# Shaping a minibinder against UreE

The starting design is a helical minibinder of 63 residues that lays its second and third helices across urease accessory protein UreE from *Actinomyces naeslundii*. Every structure and binding effect described here is a computer prediction, not a measurement.

Target sequence: MIIESISGNIHDLPGEDLEDVHVESVVLPLADLTKRIQRVRSDHGTELGIRLAPGAPDLREGDILLRNERGIVVVRLEPTDVLVIAPVTVREMGVVAHNLGNRHLPAQFFGPAEPFPGLEGHDGVMVIQYDHTAEHYLEHLGVRHARMERSMPVPFRHAEHTH

Starting design: SFEAELRARARAEFEKLSDAEIDEQIAIYIRLLRESGYKNPIVRIILDVLWRIRDKRHREAAQ

Co-folded model of the target and the binder:
């Protein structure tokens, strides 16, 4: 079966609508959310082809690939092994972000309201995919950081991709 | 049924966890499911419980 468009997202449905619904999960790593064309398999062995138009939005956690009388097949985002970096000053964040940016390490940034275990009270964080050389750099500088599994809101993208 | 009891016990245990701890459990159970060639129904049931807890928390945060 070939899926050419996404008709909804499980997070837009009332919870009671899903309580007795059969759900199959297609577990994708963060990097695969941007793939327009791919073959996937659910955790129950259901095979699907995905073939999205070039202008379609990227896949997201909870996107419904298939919905019929037997149930639904949804996209599930695999947690990403990340390095969460919590500098304590604007200067320190500037130094770290500039260095890691020069290494072409795509990043996401979160404010102090977003919780990260082991980084309580942080004033904002820079998050990258885990990279052992970045970790050694942070250890050398004495910059506060933590490695964890995390469900990211969007894929990591290189700066060139935003052009 | 066995499945219903397993789901209830898993939910009771996992609902105590933070969002970060849920992500760690999901990562573990994805690895276990892959190691089984997607053929372990126990792991699949537990993973489904984890997804449904995260779905519920996502809905509650949106309100």
């Amino acid at each position: 079966m070939i899926i050419e468009s996404i008709s909804g997202n499980i997070h837009d449905l009332p919870g009671e609508d899903l309580e007795d619904v059969h759900v199959e999960s297609v577990v994708l790593p963060l990097a695969d959310l941007t793939k327009r064309i791919q073959r996937v398999r659910s955790d129950h062995g259901t095979e699907l082809g995905i073939r999205l138009a070039p202008g379609a939005p990227d896949l997201r956690e909870g996107d419904i690939l298939l919905r019929n009388e037997r149930g639904i097949v949804v996209v599930r985002l695999e947690p990403t092994d990340v390095l969460v970096i919590a500098p304590v000053t604007v200067r320190e964040m500037g130094v770290v972000a500039h260095n890691l940016g020069n290494r072409h390490l795509p990043a996401q940034f979160f404010g102090p309201a977003e919780p990260f275990p082991g980084l309580e009270g942080h004033d904002g964080v820079m998050v990258i995919q885990y990279d052992h050389t970045a970790e050694h750099y942070l250890e050398h500088l004495g910059v506060r950081h933590a490695r964890m599994e995390r469900s990211m809101p969007v894929p990591f993208r290189h700066a060139e991709h935003t052009h | 049924s066995f499945e219903a009891e397993l789901r209830a016990r898993a939910r009771a245990e996992f609902e105590k966890l933070s969002d970060a701890e849920i992500d760690e459990q999901i990562a573990i159970y994805i690895r276990l499911l892959r190691e089984s060639g997607y053929k372990n129904p126990i792991v699949r049931i537990i993973l489904d419980v984890l997804w449904r807890i995260r779905d519920k928390r996502h809905r509650e945060a949106a309100q």

The binder's helix 2 runs along target V27, E78, P79, E149 and S151, and the following loop rests on target D43. Helix 3 stretches from target H44 past R76 to H11 and G15. Each variant is made from, and compared with, the best design so far, called the working design.

## The middle of the interface and its edges

Q: The first variant changes E to Q at position 24 and W to F at position 51. Binder E24 lies against target E149, and W51 against target R76. Which is predicted to bind more tightly, the variant or the starting design?

A: The variant, slightly, and it becomes the working design. Q24 makes no lasting contact, while F51 touches target S25 and V27 as well as R76. The smaller ring may fit better, or removing an acid beside target E149 may ease repulsion.

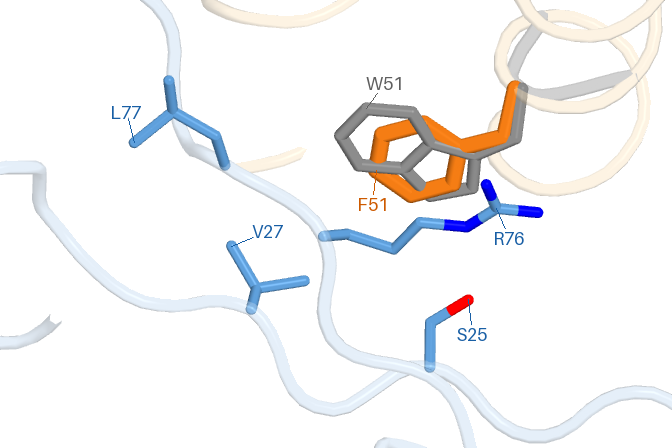
W to F at position 51, with the old side chain gray, the new one orange, and target S25, V27, R76 and L77 blue. Throughout, dashed lines are the polar contacts of just the one model drawn; the text counts only contacts that most of the models share.

Q: Binder A27 sits against target P79 and E149, and F51 against target S25, V27 and R76. Is predicted binding lower or higher after A to W at position 27 and F to Q at position 51?

A: Much lower, so neither change is kept. W27 also reaches target R150, but Q51 touches only target R76, and binder D23 loses its hydrogen bond to the backbone of target S151. Crowding at 27 and the missing ring at 51 are both plausible causes.

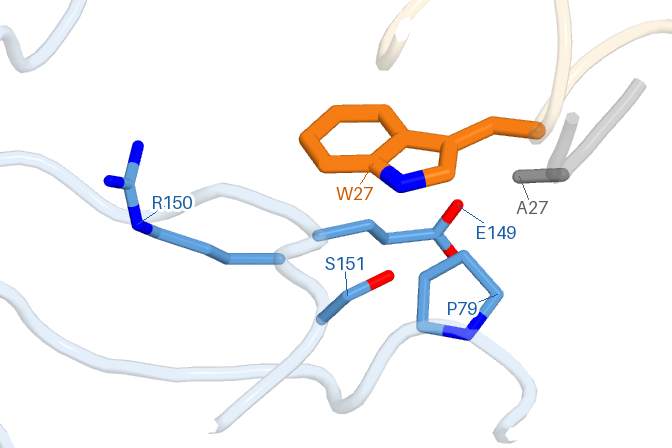
A to W at position 27, beside target P79, E149, R150 and S151.

Q: Binder I28 and N40 have no stable contact with the target. Does changing I to K at position 28 and N to D at position 40 improve predicted binding?

A: Yes, slightly, and both changes are carried forward. Neither new residue engages the target, although binder R31 gains a salt bridge with target E149. Any benefit appears to be indirect.

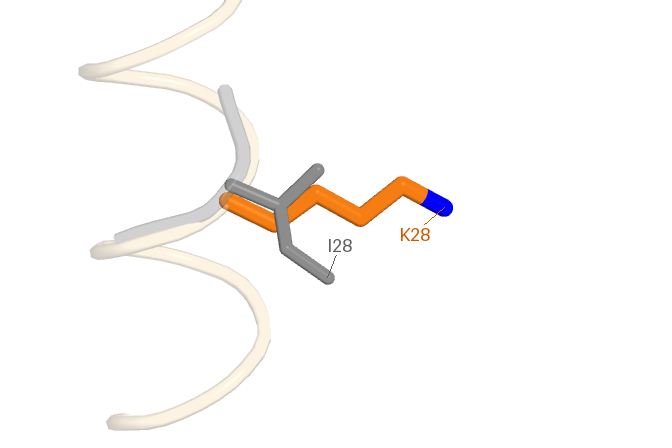
I to K at position 28, with no target residue near enough to draw.

## Helix 3 over target R76

Q: Binder F51 covers target S25, V27 and R76. Binder D55 forms a salt bridge with that arginine and a hydrogen bond to target H11, close to the acidic target E61. Is the binder expected to bind better with F to N at position 51 and D to I at position 55?

A: No, far worse, and the working design stands. N51 makes hydrogen bonds to target D43 and R76 but leaves V27. I55 merely rests on target R76. The new bonds probably cannot repay the loss of both a nonpolar contact and a salt bridge.

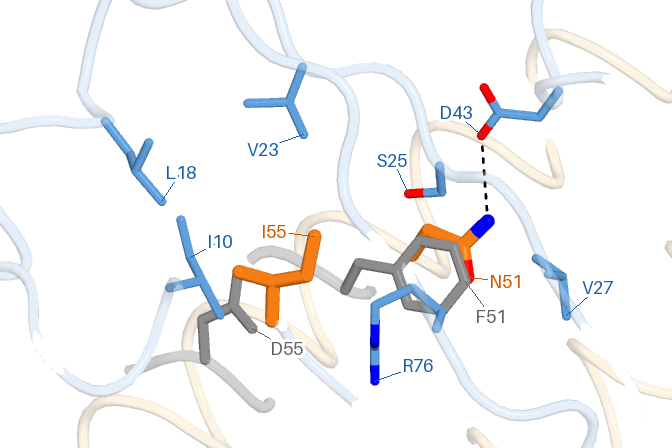
F to N at position 51 and D to I at position 55, among target residues including S25, V27, D43 and R76.

Q: Binder R59 leans on target H11 and G15, further along the helix from F51 and its target partners S25, V27 and R76. Would F to E at position 51 and R to T at position 59 hurt how the binder sticks?

A: Yes, they are predicted to hurt badly, and both are dropped. The binder cannot be placed reliably, so there are no new contacts to interpret. Putting a charge against the nonpolar target V27 may be costly.

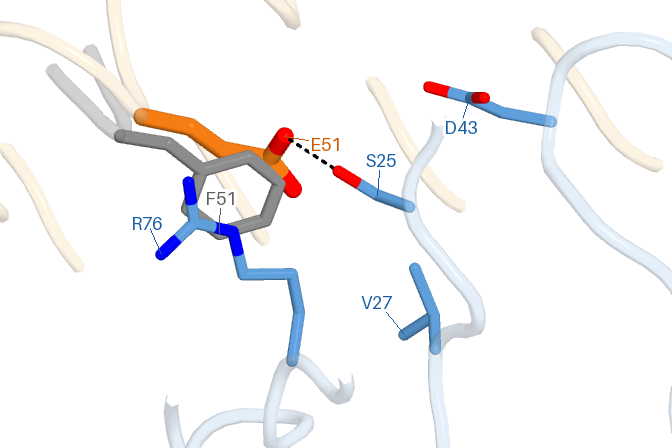
F to E at position 51, with target S25, V27, D43 and R76.

## Around target S151, and along helix 3

Q: Binder D23 touches target P79 and R150 and hydrogen-bonds to target S151. Binder R54 bonds to the same serine and pairs with target E61. With D to T at position 23 and R to L at position 54, does the variant or the working design bind more tightly in the prediction?

A: Neither; they look equivalent, and the working design stays. T23 lies against target P79 and E149, while L54 has no regular partner. New links elsewhere, including binder R11 with target E19, may offset the lost polar bonds.

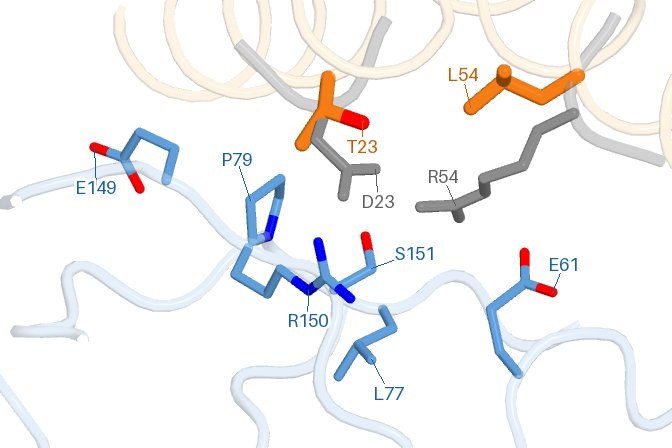
D to T at position 23 and R to L at position 54, near target E61, P79, E149, R150 and S151.

Q: Binder A20 touches target P117, and binder D48 just grazes target V23. Is computed binding lower or higher after A to L at position 20 and D to Y at position 48?

A: Essentially the same, so neither is adopted. L20 adds target R150 and Y48 settles on target V23, but binder R44 loses its hydrogen bond to target H44 and F51 leaves target S25. The larger side chains seem to trade some contacts for others.

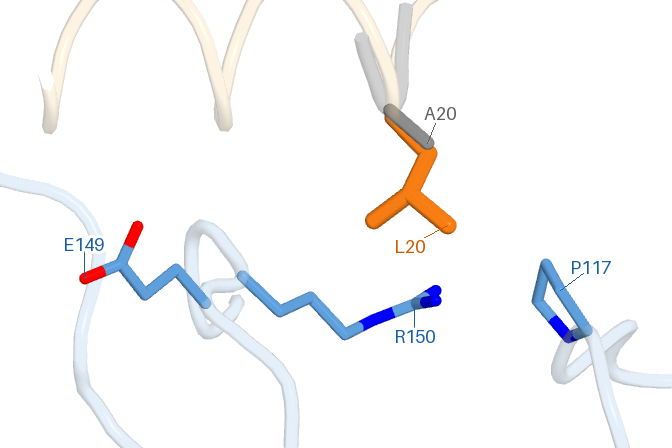
A to L at position 20, beside target P117, E149 and R150.

Q: Binder F51 still meets target S25, V27 and R76, and R59 meets target H11 and G15. Does F to Q at position 51 with R to L at position 59 improve modelled binding?

A: No, it makes it worse, and the variant is set aside. Q51 retains only target R76, L59 retains only target G15, and binder D55 loses its hydrogen bond to target H11. This fits a preference for a nonpolar ring at 51, though losing R59 may also matter.

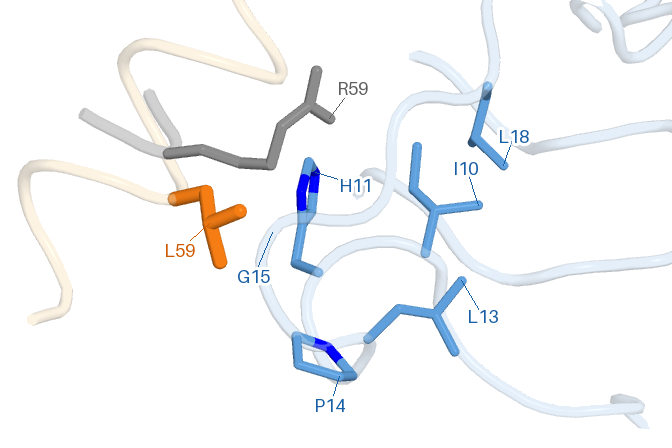
R to L at position 59, with target I10, H11, L13, P14, G15 and L18.

Q: Binder R54 bonds to target E61 and S151, R57 has no consistent contact, and H58 rests on target H11. Is the binder predicted to bind better with R to Q at position 54, R to I at position 57 and H to R at position 58?

A: Yes, better, and all three enter the working design. Q54 only brushes target S151 and I57 remains free. R58 takes over the hydrogen bond to target S151, despite the like charge of target R150 nearby. Binder D19 and D23 both gain salt bridges to that arginine, so the benefit may come partly through helix 2.

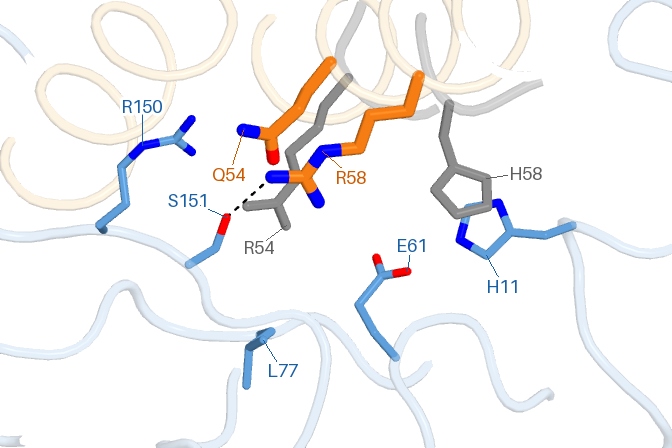
R to Q at position 54 and H to R at position 58, near target H11, E61, L77, R150 and S151.

Q: Binder D23 now bonds to target R150 and S151 and touches P79, while binder A27 fits against target P79 and E149. Would D to W at position 23 and A to N at position 27 hurt binding?

A: Yes, a large loss is predicted, so both are discarded. W23 touches target R150 and S151 without the polar bonds, and N27 bonds to the backbone of target E149. The binder shifts, and its D19 also loses the salt bridge to target R150. Lost charge pairing and added bulk could each contribute.

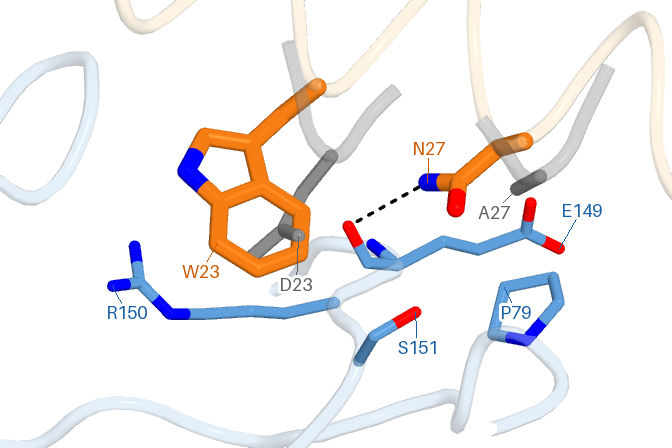
D to W at position 23 and A to N at position 27, against target P79, E149, R150 and S151.

## Around target D43 and V27

Q: Binder R44 lies on target D43 and hydrogen-bonds to target H44, and R58 bonds to target S151. Compare the working design with a variant carrying R to Q at position 44 and R to Y at position 58: which should bind more tightly?

A: Neither is predicted to have the edge, so the arginines stay. Q44 bonds to the backbone of target D43, Y58 rests on target H11 and P153, and binder Q54 picks up the bond to target S151. Both sites seem to accept alternative contacts.

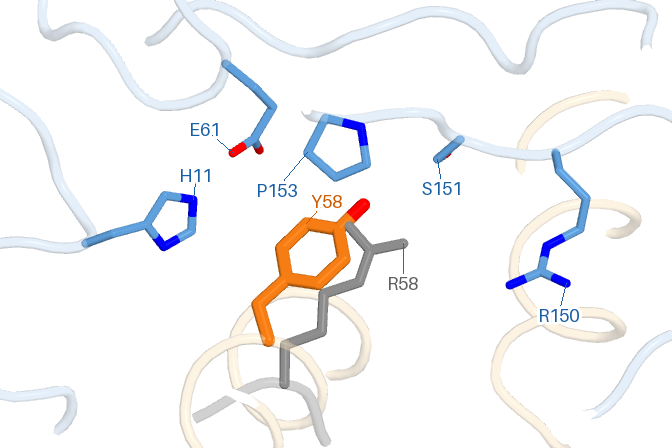
R to Y at position 58, among target H11, E61, R150, S151 and P153.

Q: Binder Y38 lies across target R41, S42 and D43, and F51 now touches target V27 and R76. Is expected binding lower or higher after Y to D at position 38 and F to W at position 51?

A: Neither, and the working design is unchanged. D38 lets go of the target, while W51 spans target S25, V27 and R76. Tryptophan appears acceptable here, and Y38 is either dispensable or compensated for.

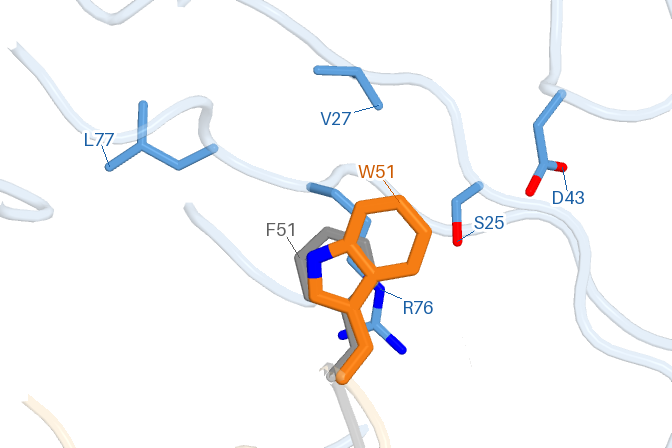
F to W at position 51, with target S25, V27, D43, R76 and L77.

Q: Binder D19 pairs with target R150 near E114, I30 touches target V27 and E78, and F51 touches target V27 and R76. Do D to T at position 19, I to T at position 30 and F to Y at position 51 improve predicted binding?

A: No, they make it far worse, and none is kept. T19 loses contact, T30 holds only target E78, and binder D23 loses its salt bridge to target R150. Y51 preserves the ring contacts and bonds to the backbone of target L77. The lost salt bridges are a plausible cause, though the added hydroxyl at 51 could also carry a cost.

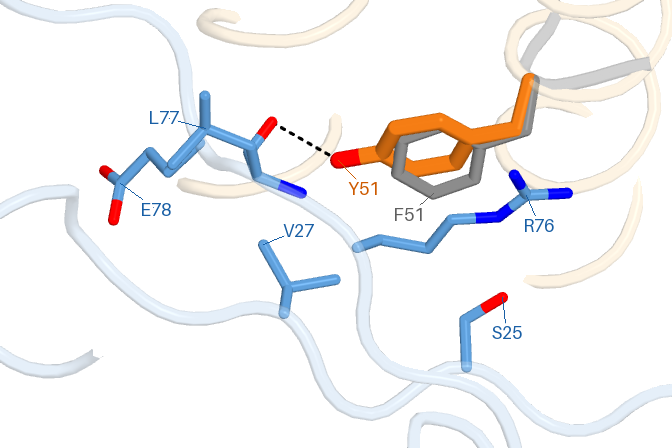
F to Y at position 51, beside target S25, V27, R76, L77 and E78.

Q: Binder I30 rests on target V27 and E78, whereas binder V43 has no persistent partner. Is binding modelled as better with I to T at position 30 and V to A at position 43?

A: No, about the same, and the variant is not taken up. T30 keeps both contacts and A43 makes none. This suggests that threonine at 30 does not by itself explain the previous loss.

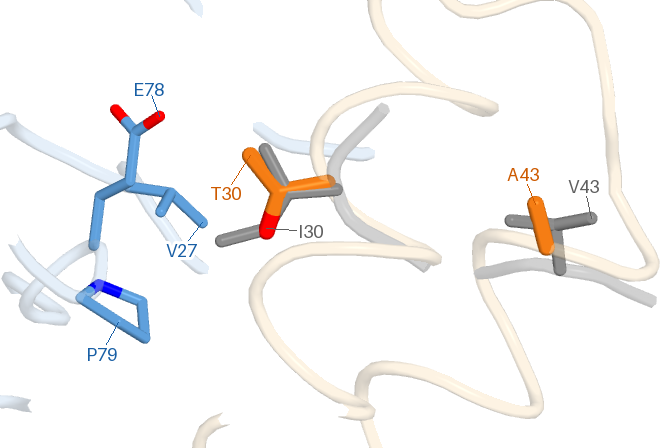
I to T at position 30 and V to A at position 43, with target V27, E78 and P79.

## The rim of the interface

Q: Binder R52 hydrogen-bonds to the backbone of target L18 and V21, and R59 touches target G15. Would R to M at position 52 and R to L at position 59 hurt how the binder sticks?

A: Yes, they are predicted to hurt, so both arginines remain. Neither replacement stays in contact with the target. Methionine cannot donate hydrogen bonds to backbone carbonyls as arginine does, which may explain the loss, although the effect of position 59 cannot be separated.

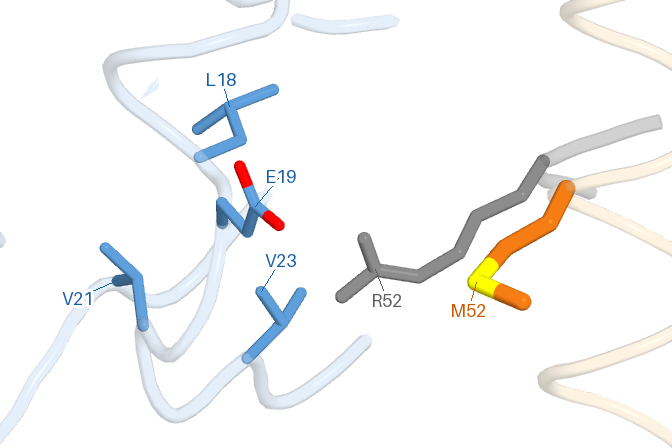
R to M at position 52, near target L18, E19, V21 and V23.

Q: Binder A20 touches target P117 and R150, and Y38 covers target R41, S42 and D43. After A to D at position 20 and Y to Q at position 38, which is predicted to bind more tightly, the variant or the working design?

A: The working design, which is retained. D20 keeps only target P117, Q38 scarcely reaches target D43, and binder D19 and D23 lose their salt bridges to target R150. Since an earlier variant tolerates losing Y38, the extra acid at 20 is the likelier cause.

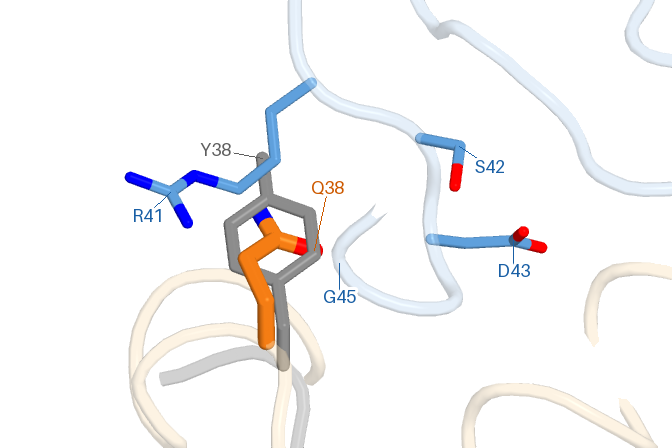
Y to Q at position 38, beside target R41, S42, D43 and G45.

## The whole interface

The best design overall: SFEAELRARARAEFEKLSDAEIDQQIAKYIRLLRESGYKDPIVRIILDVLFRIQDKIRREAAQ

It carries E to Q at position 24, I to K at 28, N to D at 40, W to F at 51, R to Q at 54, R to I at 57 and H to R at 58. It is predicted to bind far better than the starting design, and its interface is modelled with confidence.

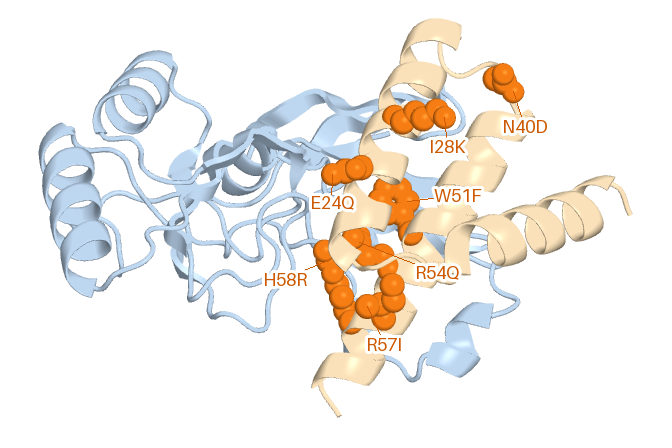
The final complex, with the target pale blue, the binder pale orange and the side chains that differ from the start as orange spheres.

On binder helix 2, the predictions favor acids at 19 and 23 to pair with target R150, with D23 also bonding to target S151. Alanine suits 20 and 27, I26 and I30 supply packing, and R34 pairs with target E78.

On helix 3, they favor phenylalanine or tryptophan at 51 over target V27 and R76, with an acid at 55 for that arginine. Arginines at 52, 58 and 59 reach the target's backbone at L18 and V21, its S151 and its G15, respectively. Binder positions 30, 44 and 48 appear more forgiving.

Because the changes come in groups, single-position lessons remain inferences. With that caution, the predictions argue against Q, N or E at 51, larger residues at 27, an acid at 20, and nonpolar replacements at 52, 55 and 59. Once the salt bridges to target R150 have formed, they favor leaving them undisturbed.